# Editing a minibinder against ribosome-binding factor A

The target was ribosome-binding factor A from Bacteria candidate phyla.

Target sequence: MRIEKVNELISQELGRIIQEEIEFEPGVMATIMRTDTSETLENATVYISIFPEAKRGSAIGLLNEKIGDLQKLLNRRLFLRFVPKILFKIDDSVVFLSELDKTFDEIREK

Starting binder sequence: SKEEQIERIREKAEDAIRALKKEIKSLQKFVKKNPDSAMYFTALKYIEEDKELLKQAEKLLEKVNS

Co-folded model of the target and the binder:
Amino acid sequence: MRIEKVNELISQELGRIIQEEIEFEPGVMATIMRTDTSETLENATVYISIFPEAKRGSAIGLLNEKIGDLQKLLNRRLFLRFVPKILFKIDDSVVFLSELDKTFDEIREK
Amino acid sequence: SKEEQIERIREKAEDAIRALKKEIKSLQKFVKKNPDSAMYFTALKYIEEDKELLKQAEKLLEKVNS
Repeated sequence: MRIEKVNELISQELGRIIQEEIEFEPGVMATIMRTDTSETLENATVYISIFPEAKRGSAIGLLNEKIGDLQKLLNRRLFLRFVPKILFKIDDSVVFLSELDKTFDEIREK
Repeated sequence: SKEEQIERIREKAEDAIRALKKEIKSLQKFVKKNPDSAMYFTALKYIEEDKELLKQAEKLLEKVNS
């Protein structure tokens, strides 16, 4: 099975598991933005967006506290012979968009 | 090289587009399911901010691909 398919399966099933099993504080929301599985299939980094920003620390802390339980549920839901060990990280994919635009213009002679 | 820099910019723009579309969809779902949340209007604000960033990312990718 290709890594891209593993990433998709983890994101889909783990997202569902978190919604079903994790009770965040009222008004807190979390979304899996992407999953990056290592080439060896041993580890998967799950990038997550958490709102509101003020609750990022507590929400990621709760996810980490429950990570063993989340891993067990993921292992049971995925029909894979080898399920990567997950870890959570805050997603920052859009942080540099304005700088990228400026850098491209500079490369293209502006 | 400049070609390598352009390819990195393309990849990052593509990543940003995927991330923004996913986040917008998630925020829209939150708004529908949580009309009484203290974060309701903040989520609406984040949706609009992400939409503007999405336009920016898509325009950058168009420039890179032209």

All structures and outcomes described here were predicted by computation, not measured by experiment.

## Variant 1

The first edits were K63Y/V64K. Predicted verdict: a loss. Both lay near the end of binder helix 2. Neither this variant nor the starting design, its parent sequence, could be placed reliably on the target, so contacts offered no explanation.

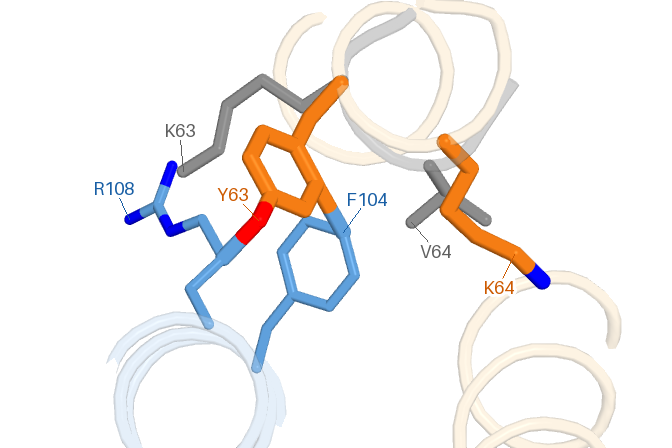
K63Y/V64K near target F104 and R108, with the old binder overlaid on the new pose (old side chains gray, new ones orange, target residues blue). Only one of the repeated predictions is pictured each time, with dashes for its possible hydrogen bonds; the text goes by what most predictions agree on, which may be fewer bonds.

## Variant 2

The call for I6P/Y46F/A57P/L60Y was that predicted binding went down. The binding mode remained uncertain, but each helix received a proline, which interrupts backbone hydrogen bonding and may have destabilized the fold.

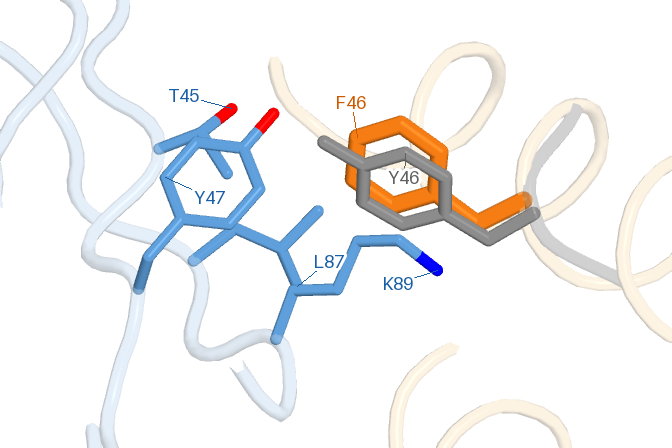
Y46F near target T45, Y47, L87 and K89, with the old binder overlaid on the new pose.

## Variant 3

Once K12R/L20H/L60N/S66A was in the sequence, expected affinity was lower. A leucine in each helix became polar, possibly removing useful hydrophobic surface, though there was still no dependable pose to interpret.

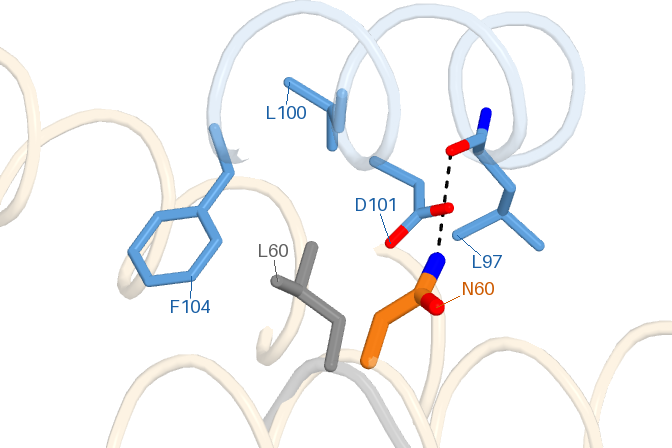
L60N near target L97, L100, D101 and F104.

## Variant 4

Next came L27F/K29F/A57E/L60S. Computed verdict: a loss. Helix 1 gained aromatic rings and helix 2 became more polar. Placement stayed unresolved, leaving the cause unclear, and the starting design remained the parent sequence.

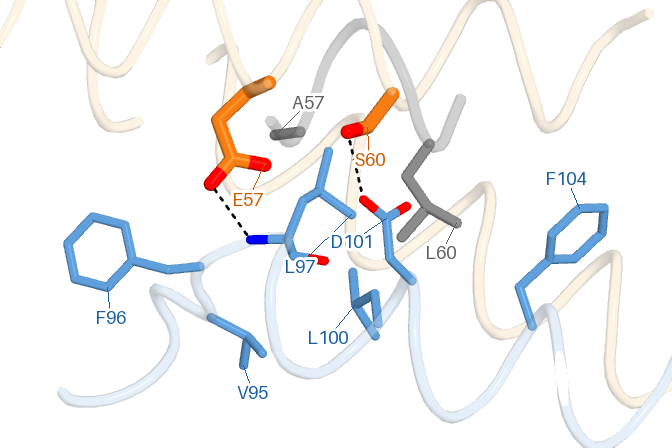
A57E/L60S near target F96, L97, L100, D101 and F104.

## Variant 5

For F30W/T42E, predicted binding was sharply up, and a well-defined pose emerged. On helix 1, W30 packed against target F51 and hydrogen-bonded to the backbone of target G27; unlike phenylalanine, tryptophan has a ring NH to donate. On helix 2, E42 lay against target F51 and P52 and hydrogen-bonded to the backbone of target E53, despite their like charges.

Holding this patch from both helices probably settled the binder, although neither edit was tested alone. This variant became the parent sequence.

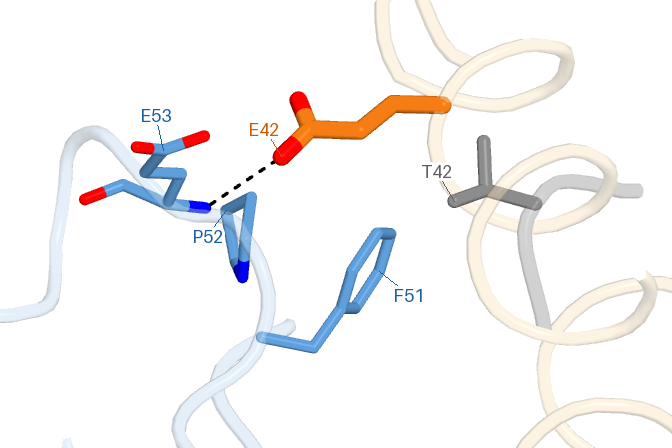
T42E with target F51, P52 and E53.

## Variant 6

With E11I/A43M/Q56F/L60M in place, modelled affinity was lower. Binder position 11 lost its salt bridge to target R2, and position 60 no longer reached target F104. New packing by F56 against target L97, S98 and D101 apparently did not compensate, but no single edit could be blamed.

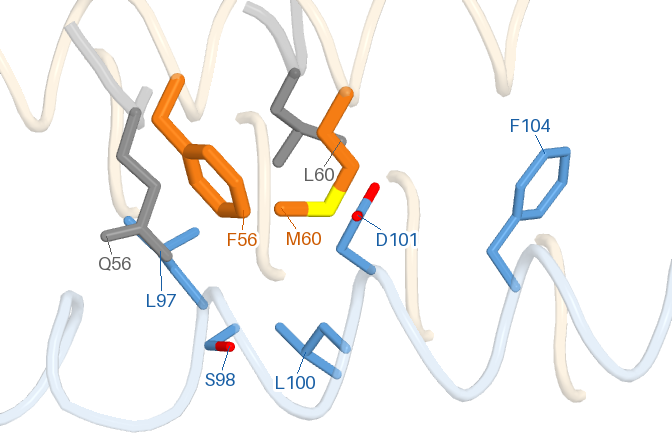
Q56F/L60M with target L97, S98, L100, D101 and F104.

## Variant 7

K2L/R18Y/A57Y/K63L was evaluated. Predicted verdict: a large loss. The pose became unreliable. In the parent sequence, K63 had formed salt bridges with target D101 and D105, and K2 had hydrogen-bonded to the backbone of target K110. A leucine side chain can do neither, and tyrosine may have been too large where A57 had met target L97.

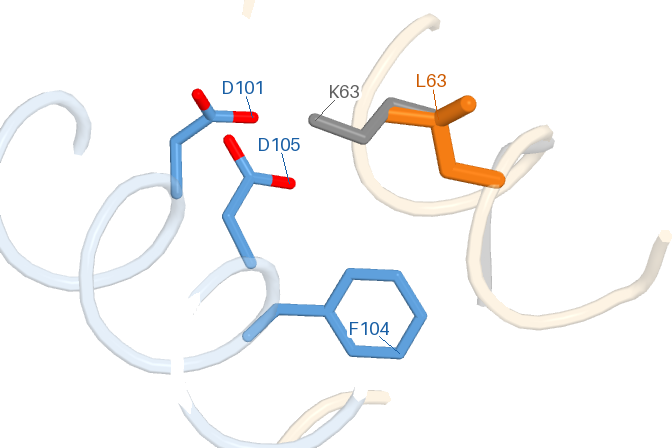
K63L overlaid on the earlier pose, beside target D101, F104 and D105.

## Variant 8

The call for E23M/Q56V was that computed binding fell steeply. Binder E23 had rested against target T31 and M33 and hydrogen-bonded to target S49. Methionine still touched the latter two, but lost the hydrogen bond and the T31 contact, suggesting a poorer fit to these strands. V56 gave up a marginal contact with target L97 and S98.

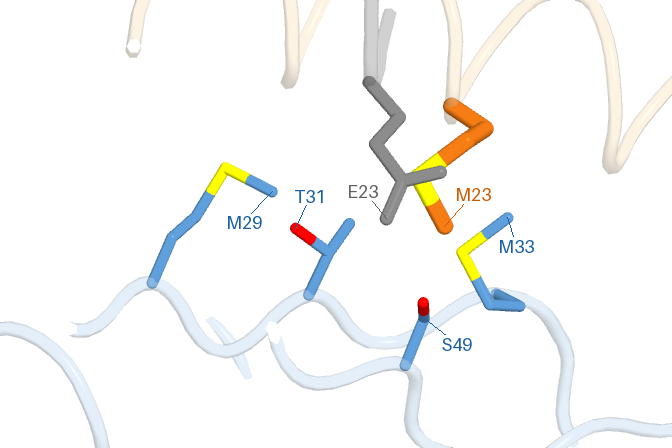
E23M with target M29, T31, M33 and S49.

## Variant 9

Once K2R/Q5K/E42D/L60I was introduced, predicted affinity was much lower. Binder D42, one methylene shorter than glutamate, only grazed target F51 and lost target P52 and E53, suggesting that reach mattered even with charge conserved. Binder position 2 also lost its hydrogen bond to target K110.

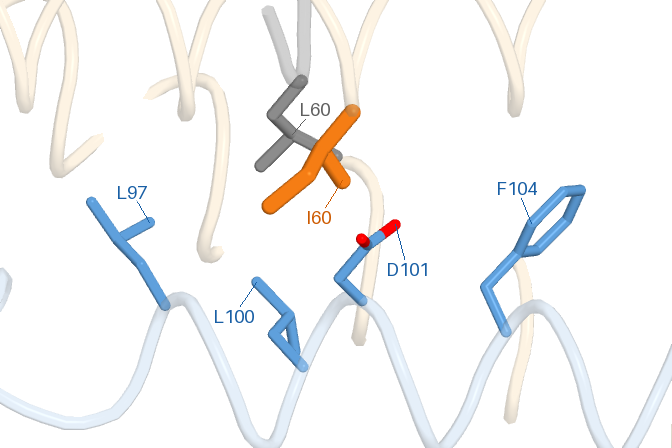
L60I with target L97, L100, D101 and F104.

## Variant 10

The next edits were E11Q/E23M. Modelled verdict: a large loss. Neutral Q11 gave up the salt bridge to target R2, while M23 retained only target M33. A second steep decline involving E23M cast suspicion on that edit without isolating it.

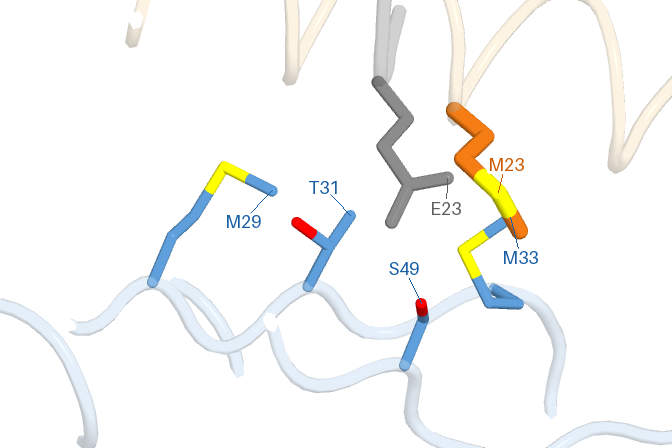
E23M beside target M29, T31, M33 and S49.

## Variant 11

For E11F/E23F/Y46E/A57T, predicted binding was about flat. Binder F23 could not hydrogen-bond to target S49, but its ring spread across target M29, T31, M33, S49, I50 and F51. That packing may have offset losses elsewhere: F11 made no lasting contact, and E46 lacked the tyrosine's hydrogen bonds to target I50 and R56. The parent sequence was retained.

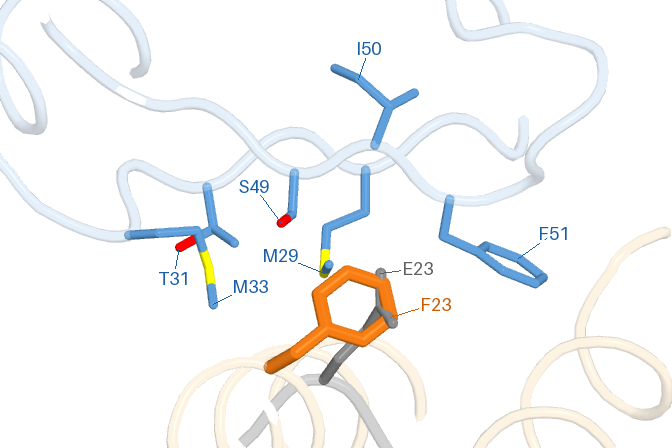
E23F with target M29, T31, M33, S49, I50 and F51.

## Variant 12

With I6F/A16W/A57W/V64F in the sequence, expected affinity was much lower. Both tryptophans touched more of the target than the alanines had, including target F96, yet binder E42 lost its hold on target P52 and E53. Bulk in the middle of the interface may have pried that end loose.

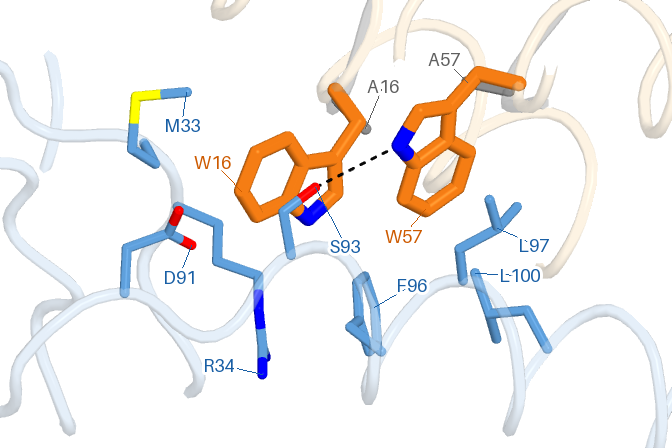
A16W/A57W with target M33, R34, D91, S93, F96, L97 and L100.

## Variant 13

M39D/Y46M/L60M/V64Y, all on helix 2, was evaluated. Predicted verdict: a gain. Y64 kept valine's contact with target F104 and added hydrogen bonds to the side chain and backbone of target D101, so a ring bearing a hydroxyl seemed to suit this mixed surface.

Binder D39 touched target F51 as well as P52, and M60 traded target F104 for L97. M46 stayed against target F51 but gave up the tyrosine's hydrogen bonds. The credit could not be divided, and all four edits passed into the new parent sequence.

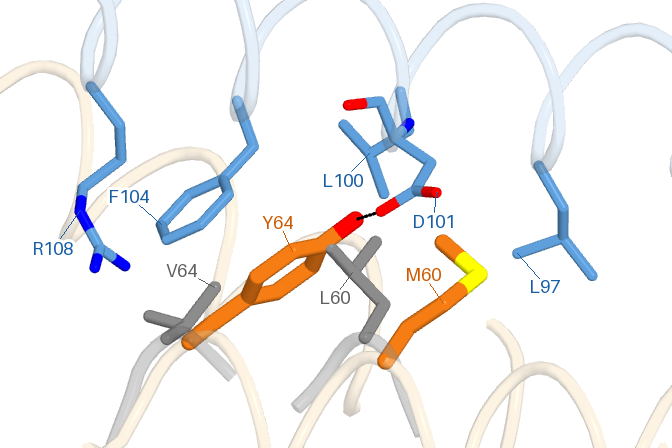
L60M/V64Y with target L97, L100, D101, F104 and R108.

## Variant 14

The call for L20K/E23A/Q56F/K63T was that modelled binding went down. Binder T63 lost the salt bridges to target D101 and D105, and the short A23 no longer reached target T31 or S49. A new salt bridge from K20 to target D91 seemed insufficient compensation.

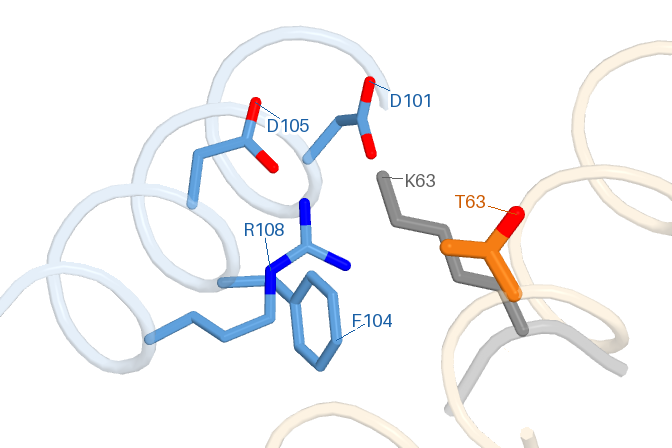
K63T with target D101, F104, D105 and R108.

## Variant 15

Once R8V/A43Y was introduced, computed affinity was much lower. V8 lost the salt bridge to target E4, although variant 11 had shed it at little net cost. Y43 gave up alanine's contact with target F51 and hydrogen-bonded to target G27, while binder W30 lost both partners. The larger side chain may therefore have displaced the tryptophan.

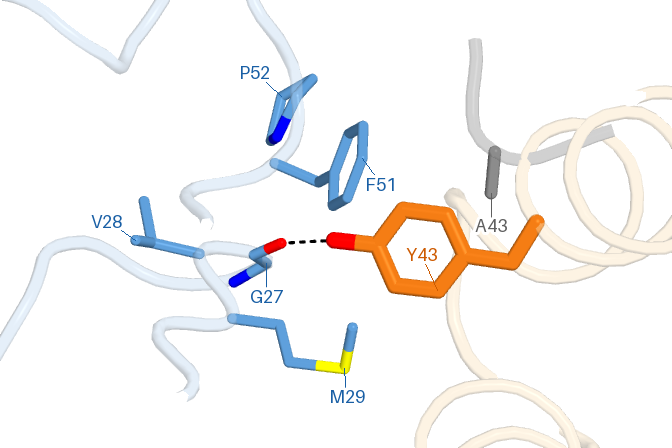
A43Y with target G27, V28, M29, F51 and P52.

## Variant 16

Next came K12E/A19Y/W30D/L53I. Predicted verdict: a large loss. The binder could no longer be placed with confidence. Its W30 had covered target M29 and F51, and its K12 had lain along target F96 and L100. Shorter, acidic residues probably suited these hydrophobic surfaces poorly, though the other edits may have contributed.

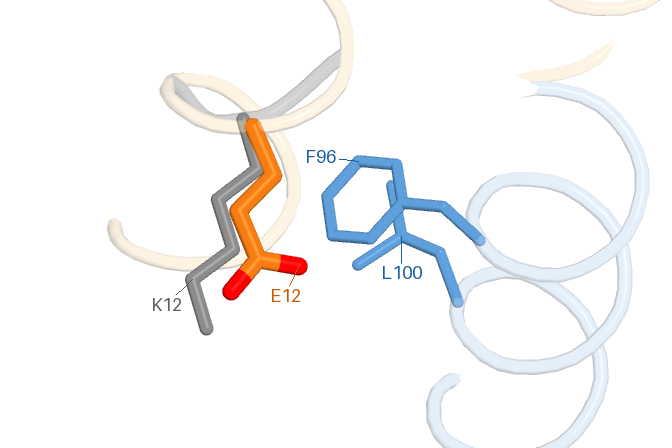
K12E overlaid on the earlier pose, beside target F96 and L100.

## Variant 17

For A13I/L27F/E42W/Y64M, expected binding was sharply down, and the pose shifted. W42 kept target F51 but lost P52 and E53, while M64 kept target F104 without the hydrogen bonds to D101. New packing by I13 against target F96 and L100 apparently could not replace polar contacts at both ends.

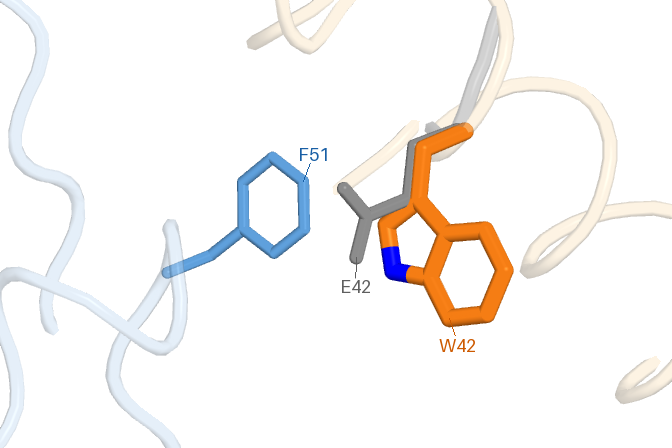
E42W near target F51, with the old binder overlaid on the new pose.

## Variant 18

With I9E/E23R in place, predicted affinity was much lower. Binder E9 lost target L100 and put a charge beside target F104, probably an unfavorable exchange. R23 kept a hydrogen bond to target S49 but lost target T31.

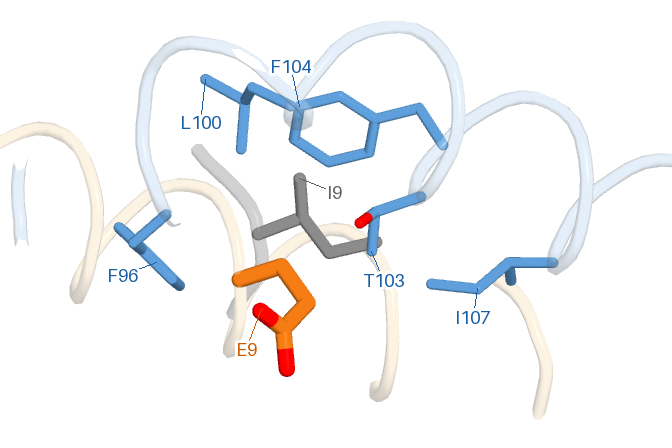
I9E with target F96, L100, T103, F104 and I107.

## What the target wants from a binder

Variant 13 was the best design, with far better predicted binding than the start. It carried F30W/M39D/T42E/Y46M/L60M/V64Y.

Final binder sequence: SKEEQIERIREKAEDAIRALKKEIKSLQKWVKKNPDSADYFEALKMIEEDKELLKQAEKMLEKYNS

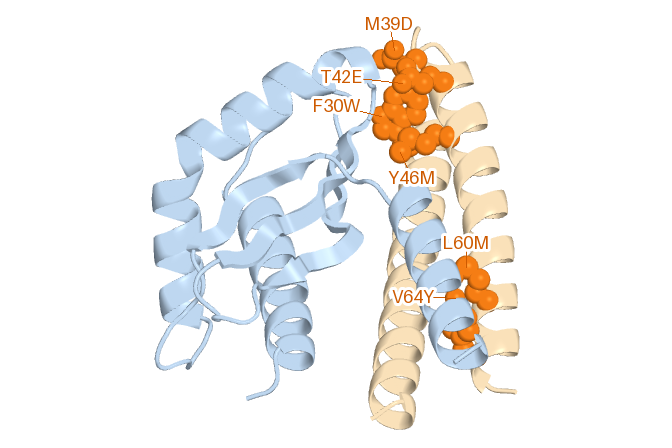
The final complex, with the target pale blue, the binder pale orange and side chains differing from the start as orange spheres.

The predictions favored a binder secured at two patches, although every variant combined edits, so individual preferences remain inferences. Around target F51, they favored an aromatic hydrogen-bond donor at binder position 30, glutamate's reach at 42 and a small residue at 43. Along the target helix bearing L97, L100 and F104, they favored hydrophobic binder residues at 6, 9, 53, 57 and 60. Beside these, binder K63 paired with target D101 and D105, and Y64 combined packing with hydrogen bonding.

Between the patches, the predictions favored a residue at binder position 23 that covered target T31 and M33: glutamate, or possibly phenylalanine. They disfavored variants with helical prolines, acidic residues at binder positions 9, 12 or 30, large rings at 16, 43 or 57, or no positive charge at 63. Extra contacts were of little predicted benefit when either patch was disturbed.